# An antibody Fv against a TusA family sulfurtransferase

An arginine on one of the target's helices lay where the antibody's heavy and light chains met, with a phenylalanine and a lysine about a turn away. The target was a TusA family sulfurtransferase from an Armatimonadota bacterium, possibly a single domain of the full protein. All structures and binding effects described here were computed, and none was measured.

Target sequence: MTEIKADASLDCKGLLCPKPMVEMFKKMRGLIPGQILEVLSDDELAKKNIPDWCTKTGNEYLGFTEENKLLRFFVKKRA

Starting Fv: VH: DVQLQESGPSLVKPSQTLSLTCSVTGDSITNGLWSWIRKFPGNRLEYMGYVTDKGITVYNPSLKSRISITRDTSKNQYYLDLNSVTTEDTATYYCANEDFDYWGQGTLVTVSA VL: DIVLTQSPATLSVTPGNSVSLSCRASQSVFIALHWYQQKSHESPRLLIKFTSMSASGIPSRFSGSGSGTDFTLSINSVETEDFGMYFCQQVFELPLTFGGGTKLEIK

Antibody residues carry the prefix H: or L: for the heavy or light chain, and target residues carry none. Numbering is sequential along each chain. Each mutant was built on the current lead, initially the starting Fv, and compared with it.

## CDR-H3, CDR-L1 and CDR-L3

H:D99Y, in CDR-H3, was predicted to weaken binding greatly. H:Asp99 had formed a salt bridge with Lys26, which a bulky, neutral tyrosine could not reproduce. The mutant could not be placed reliably on the target, so its own contacts remained unknown.

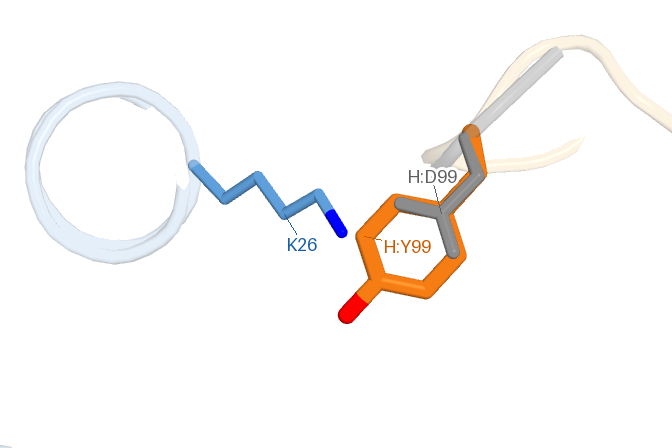
H:D99Y beside Lys26, with the old side chain in gray, the new one in orange and the target in blue. In every panel, a dashed line is a polar contact in that particular model; a bond that most other predictions lack is treated as absent in the text.

With L:F30Q, in CDR-L1, the modelled interface deteriorated sharply. L:Phe30 had rested against Met21, Phe25, Trp53 and Lys56, and the glutamine mutant had no trustworthy binding geometry. A neutral amide probably gave up that nonpolar contact without offering a strong interaction in exchange.

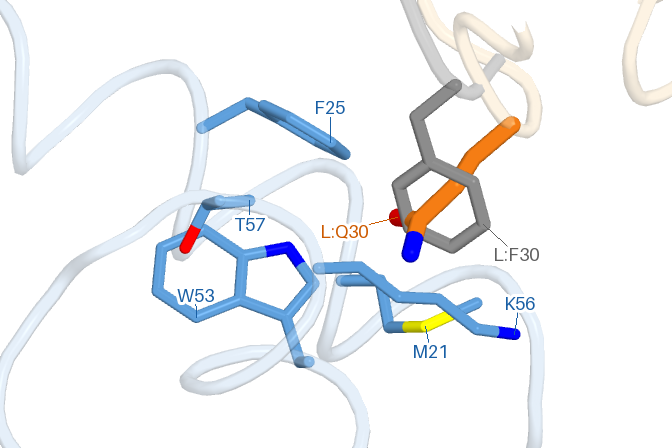
L:F30Q with Met21, Phe25, Trp53, Lys56 and Thr57.

L:L96F, in CDR-L3, was computed to be highly favorable and became the current lead. The leucine had only grazed Arg29, whereas the phenylalanine lay against it, and L:Phe92 also gained contact with Lys56. An aromatic face suits arginine's flat, charged guanidinium group, so the longer reach and a possible cation–π interaction may both have helped.

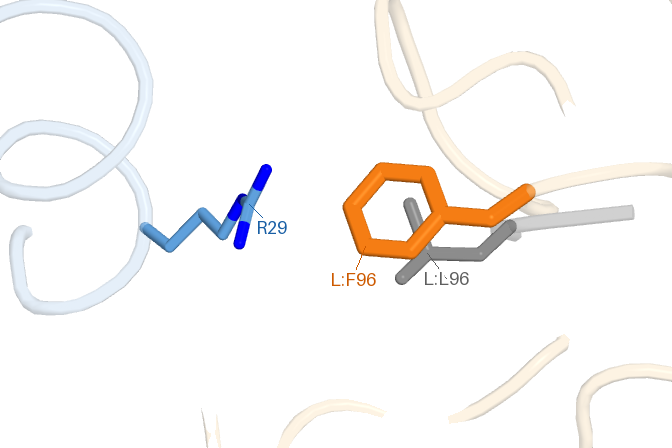
L:L96F next to Arg29.

The H:D99Q mutant was predicted to bind far more weakly. Glutamine still touched Lys26 and hydrogen-bonded to it, but the salt bridge was gone. Together with the tyrosine result, this suggested that the negative charge mattered and that a neutral hydrogen bond was a poor replacement.

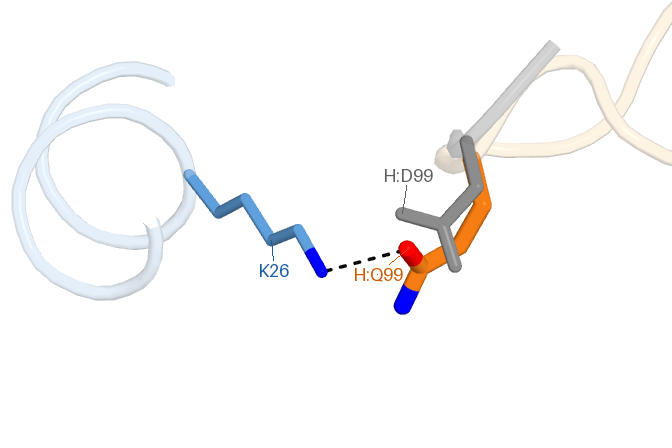
H:D99Q next to Lys26.

## CDR-H2 beside Arg29 and Gly30

H:T52N was computed to be unfavorable. In the current lead, H:Thr52 only brushed Arg29 and Gly30, and asparagine made no persistent contact. Elsewhere, L:Met53 reached Pro18 and the L:Val91 backbone hydrogen-bonded to Arg29, while H:Tyr50 lost its packing against Arg29 and L:Phe92 left Lys56. The cost may have come from this wider rearrangement.

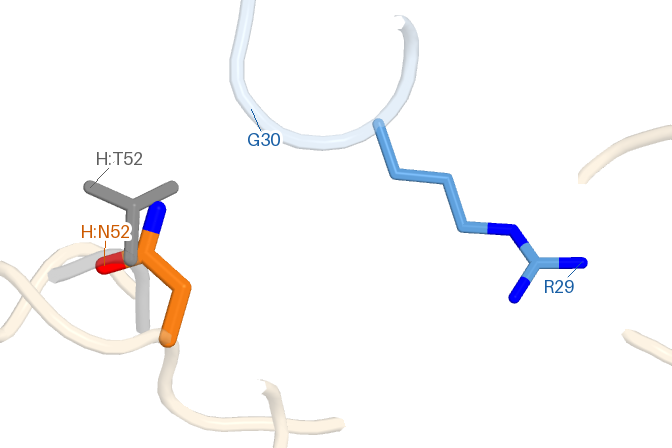
H:T52N near Arg29 and Gly30.

The modelled interface also deteriorated with H:Y50E. H:Tyr50 had held Arg29 in two ways, lying against it and hydrogen-bonding to its backbone. Glutamate exchanged these for a salt bridge, and H:Phe100 came into contact with the arginine. Pairing the charge apparently did not repay the loss of the ring and its hydroxyl.

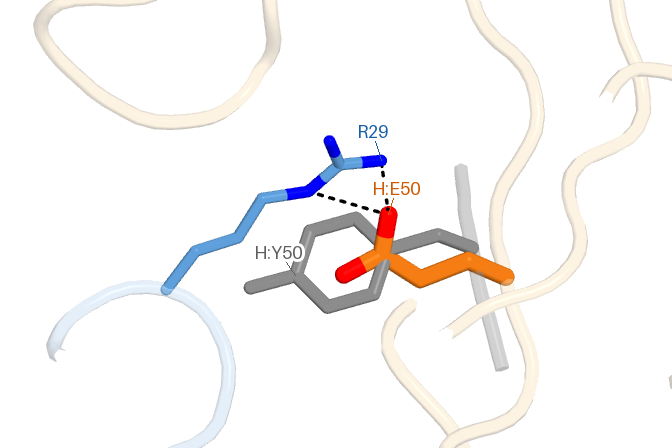
H:Y50E beside Arg29.

H:T52G was predicted to weaken binding. Glycine lost the threonine's light touch on Arg29 and Gly30. The L:Val91 backbone again bonded to Arg29, while packing was lost between H:Tyr50 and Arg29 and between L:Phe30 and Met21. Since both replacements at this position disturbed H:Tyr50, the β-branched threonine may have helped to position that neighbor.

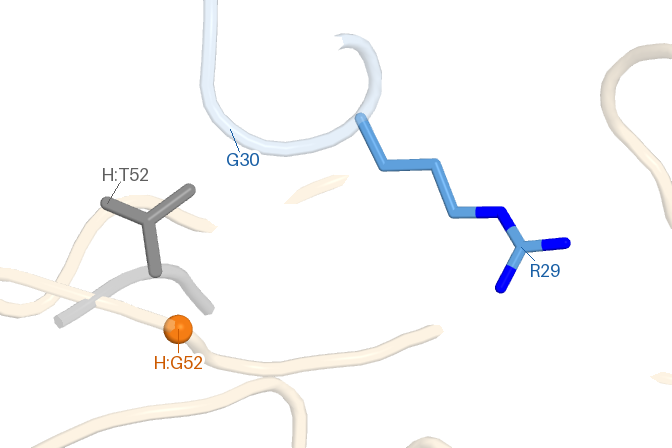
H:T52G with Arg29 and Gly30.

For H:Y50D, the prediction was weaker binding. Aspartate formed a salt bridge with Arg29, which also gained a hydrogen bond from H:Ser35 and contact with H:Phe100. As with glutamate, the added interactions seemed to be worth less than the tyrosine's packing and backbone hydrogen bond.

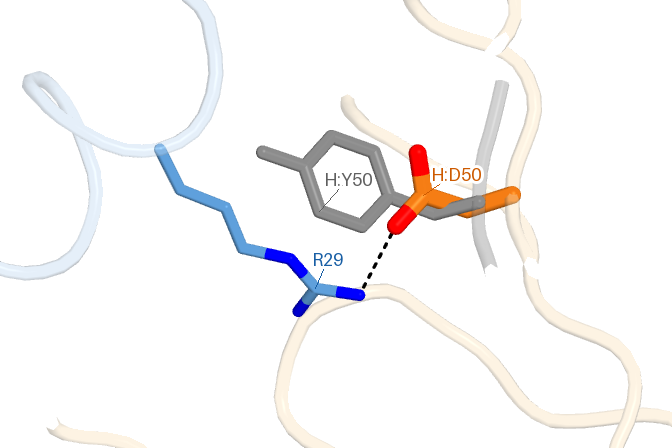
H:Y50D beside Arg29.

## The light chain around Phe25

L:F50D, in CDR-L2, was computed to be strongly unfavorable. L:Phe50 had covered Val22 and Phe25, and with aspartate the complex had no dependable arrangement. A short carboxylate was probably ill suited to this hydrophobic patch, even with Lys26 nearby.

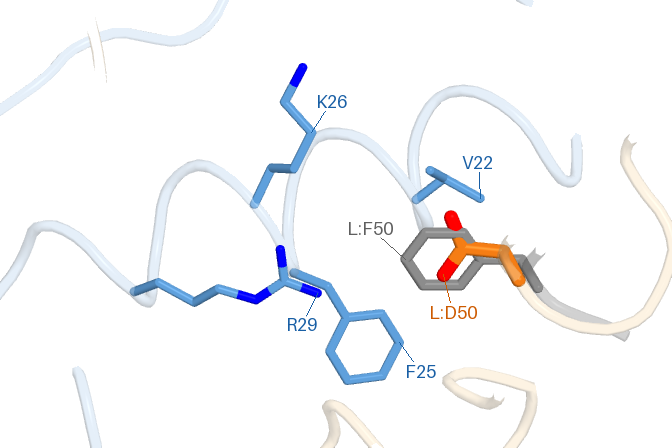
L:F50D with Val22, Phe25, Lys26 and Arg29.

L:A32M, in CDR-L1, made the modelled interface deteriorate badly. Methionine touched Phe25 as alanine had, but L:Phe50 lost that ring, and both L:Phe30 and L:Phe92 lost Lys56. New contacts from L:Ile31 to Pro18 and from the L:Val91 backbone to Arg29 did not compensate. The longer side chain likely crowded a space that suited a methyl group.

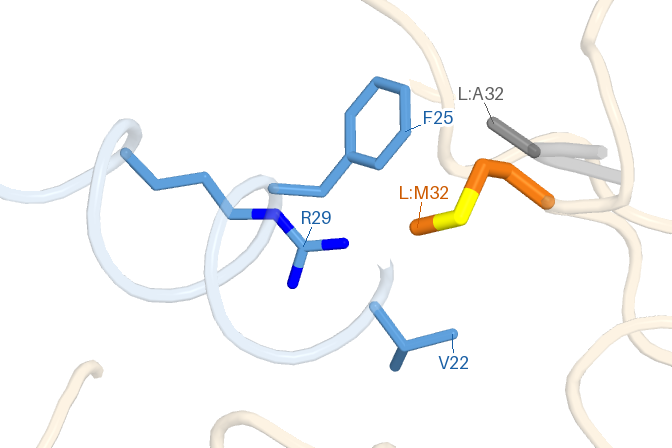
L:A32M among Val22, Phe25 and Arg29.

Predicted binding was essentially unchanged by L:F92M, in CDR-L3, and the substitution was not kept. L:Phe92 had contacted Phe25, Lys56 and Thr57, and methionine retained all but Lys56. A flexible, nonpolar side chain appeared able to stand in for the ring in this background.

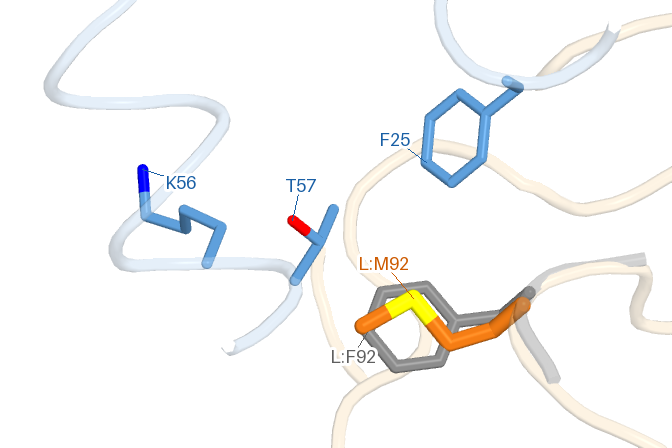
L:F92M with Phe25, Lys56 and Thr57.

The L:F30W mutant was predicted to bind more weakly. Tryptophan kept Met21, Phe25 and Trp53 and added Val22, but lost Lys56. Elsewhere, L:Phe50 reached Lys26 and H:Tyr50 no longer lay against Arg29. The larger ring may have shifted the fit at the expense of more useful contacts.

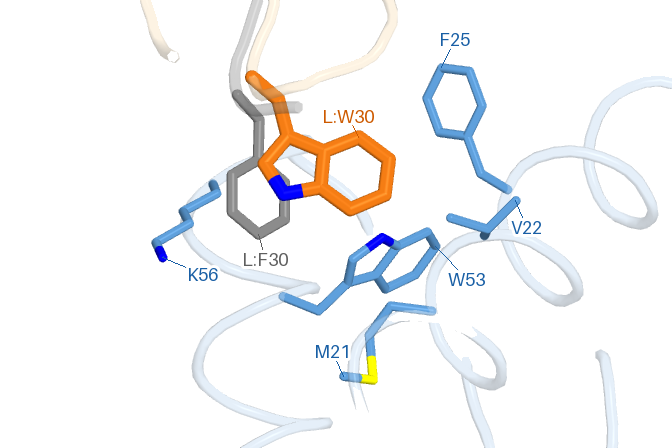
L:F30W among Met21, Val22, Phe25, Trp53 and Lys56.

## Position 50 of each chain

H:Y50L was computed to be unfavorable. Leucine made no lasting contact with the target, giving up both the packing against Arg29 and the hydrogen bond to its backbone. Hydrophobic character alone seemed insufficient without the tyrosine's reach and hydroxyl.

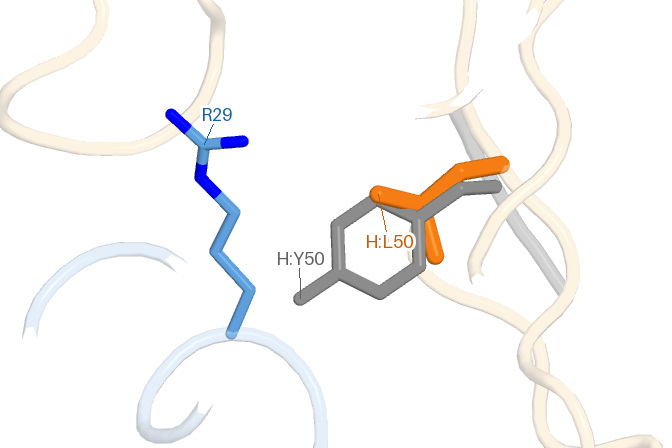
H:Y50L near Arg29.

With L:F50W, the modelled interface improved, and this mutant became the current lead, retaining L:L96F. Tryptophan preserved the phenylalanine's contacts with Val22 and Phe25 and extended to Lys26. The broader indole plausibly covered the hydrophobic patch while also meeting the lysine's long side chain, which fitted the poor result for aspartate here.

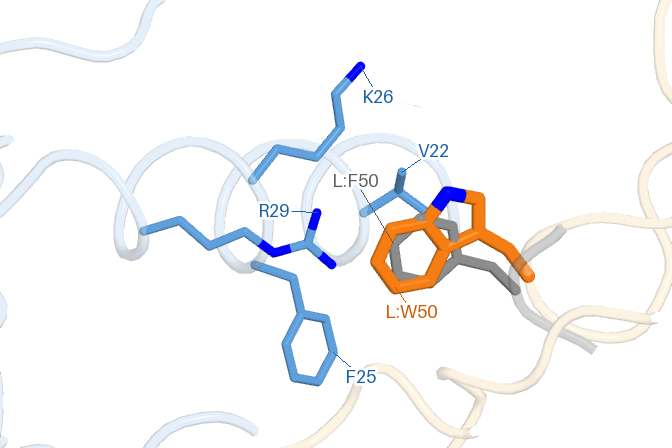
L:F50W with Val22, Phe25, Lys26 and Arg29.

H:Y50D, repeated on the new lead, was again predicted to weaken binding. A salt bridge with Arg29 once more replaced the tyrosine's packing and backbone hydrogen bond. The preference for tyrosine therefore held with either aromatic residue at light-chain position 50.

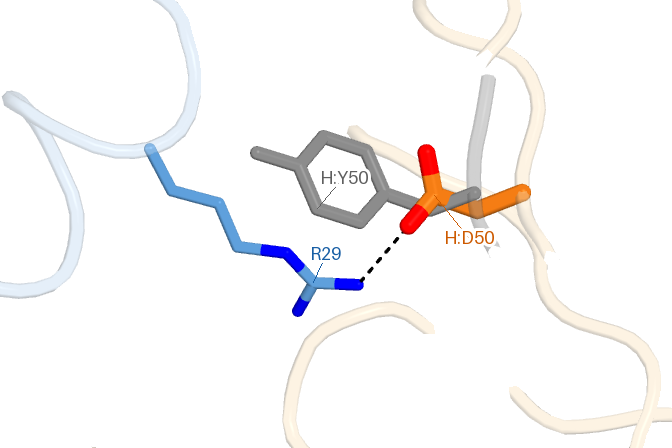
H:Y50D and Arg29 in the L:F50W background.

## The Lys56 edge

L:F30D was predicted to strengthen binding and joined L:L96F and L:F50W in the current lead. L:Phe30, which by then touched Phe25, Trp53 and Lys56, gave way to an aspartate that formed a salt bridge with Lys56. Charge pairing may have repaid the lost ring in a way that neutral glutamine could not, and tryptophan had lost the lysine altogether. Those mutants were built on earlier leads, however, so L:Trp50 may also have made the ring easier to spare.

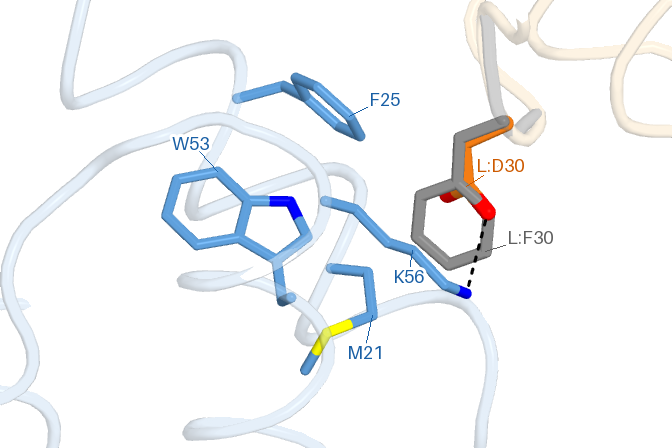
L:F30D with Met21, Phe25, Trp53 and Lys56.

The L:F92L mutant was predicted to bind much more weakly and was discarded. Leucine kept Phe25 and Thr57 but lost Lys56, while L:Asp30 gained contact with Phe25. Methionine had kept the same partners at no apparent cost, so the contacts did not explain the difference. Leucine's branched shape or the earlier removal of L:Phe30 could have been responsible.

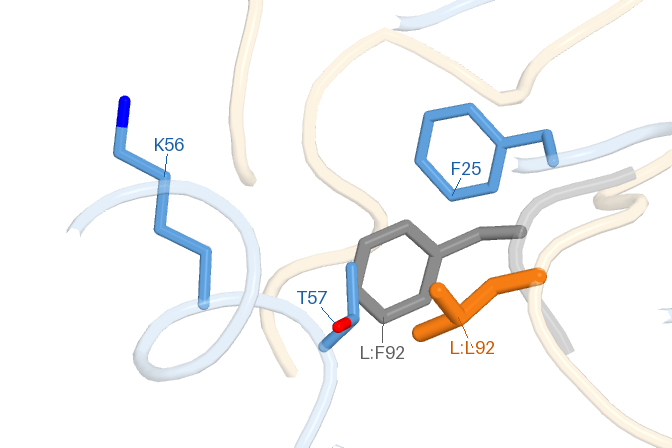
L:F92L with Phe25, Lys56 and Thr57.

## The interface as a whole

The best design overall carried L:L96F, L:F50W and L:F30D, with the heavy chain unchanged. It was predicted to bind far more tightly than the starting Fv, and its interface was modelled with confidence.

Final Fv: VH: DVQLQESGPSLVKPSQTLSLTCSVTGDSITNGLWSWIRKFPGNRLEYMGYVTDKGITVYNPSLKSRISITRDTSKNQYYLDLNSVTTEDTATYYCANEDFDYWGQGTLVTVSA VL: DIVLTQSPATLSVTPGNSVSLSCRASQSVDIALHWYQQKSHESPRLLIKWTSMSASGIPSRFSGSGSGTDFTLSINSVETEDFGMYFCQQVFELPFTFGGGTKLEIK

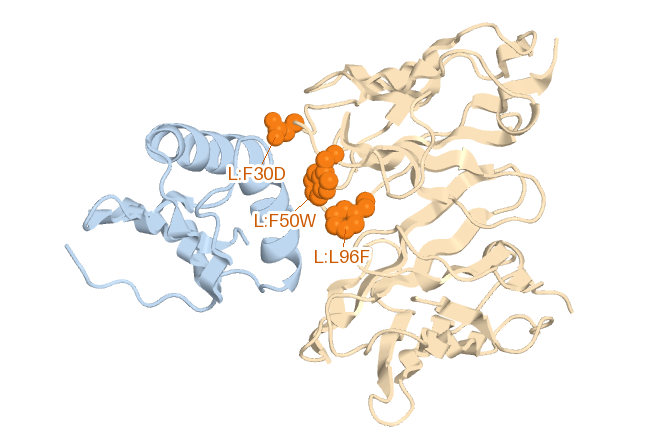
The final complex, with the target in pale blue, the Fv in pale orange and the side chains that differ from the start as orange spheres.

The predictions favored aromatic side chains around Arg29. L:Phe96 lay against it, and H:Tyr50 added both packing and a hydrogen bond to its backbone, with further contact from H:Leu33. Acids and leucine were poorer choices than that tyrosine, and nearby H:Thr52 was preferred to asparagine or glycine.

At Val22 and Phe25, the predictions favored nonpolar cover of the right size: a broad ring at L:Trp50, a small side chain at L:Ala32, and L:Phe92 spanning Phe25, Lys56 and Thr57. Methionine was tolerated in place of L:Phe92 on an earlier lead. The changes to avoid were an acid in place of L:Trp50, added bulk at L:Ala32 and leucine in place of L:Phe92.

For the lysines, the predictions favored carboxylates, with H:Asp99 paired to Lys26 and L:Asp30 to Lys56, and glutamine fared badly at both positions. The preferred binder thus offered negative charge to the lysines, aromatic rings to the arginine and a close hydrophobic fit around Phe25.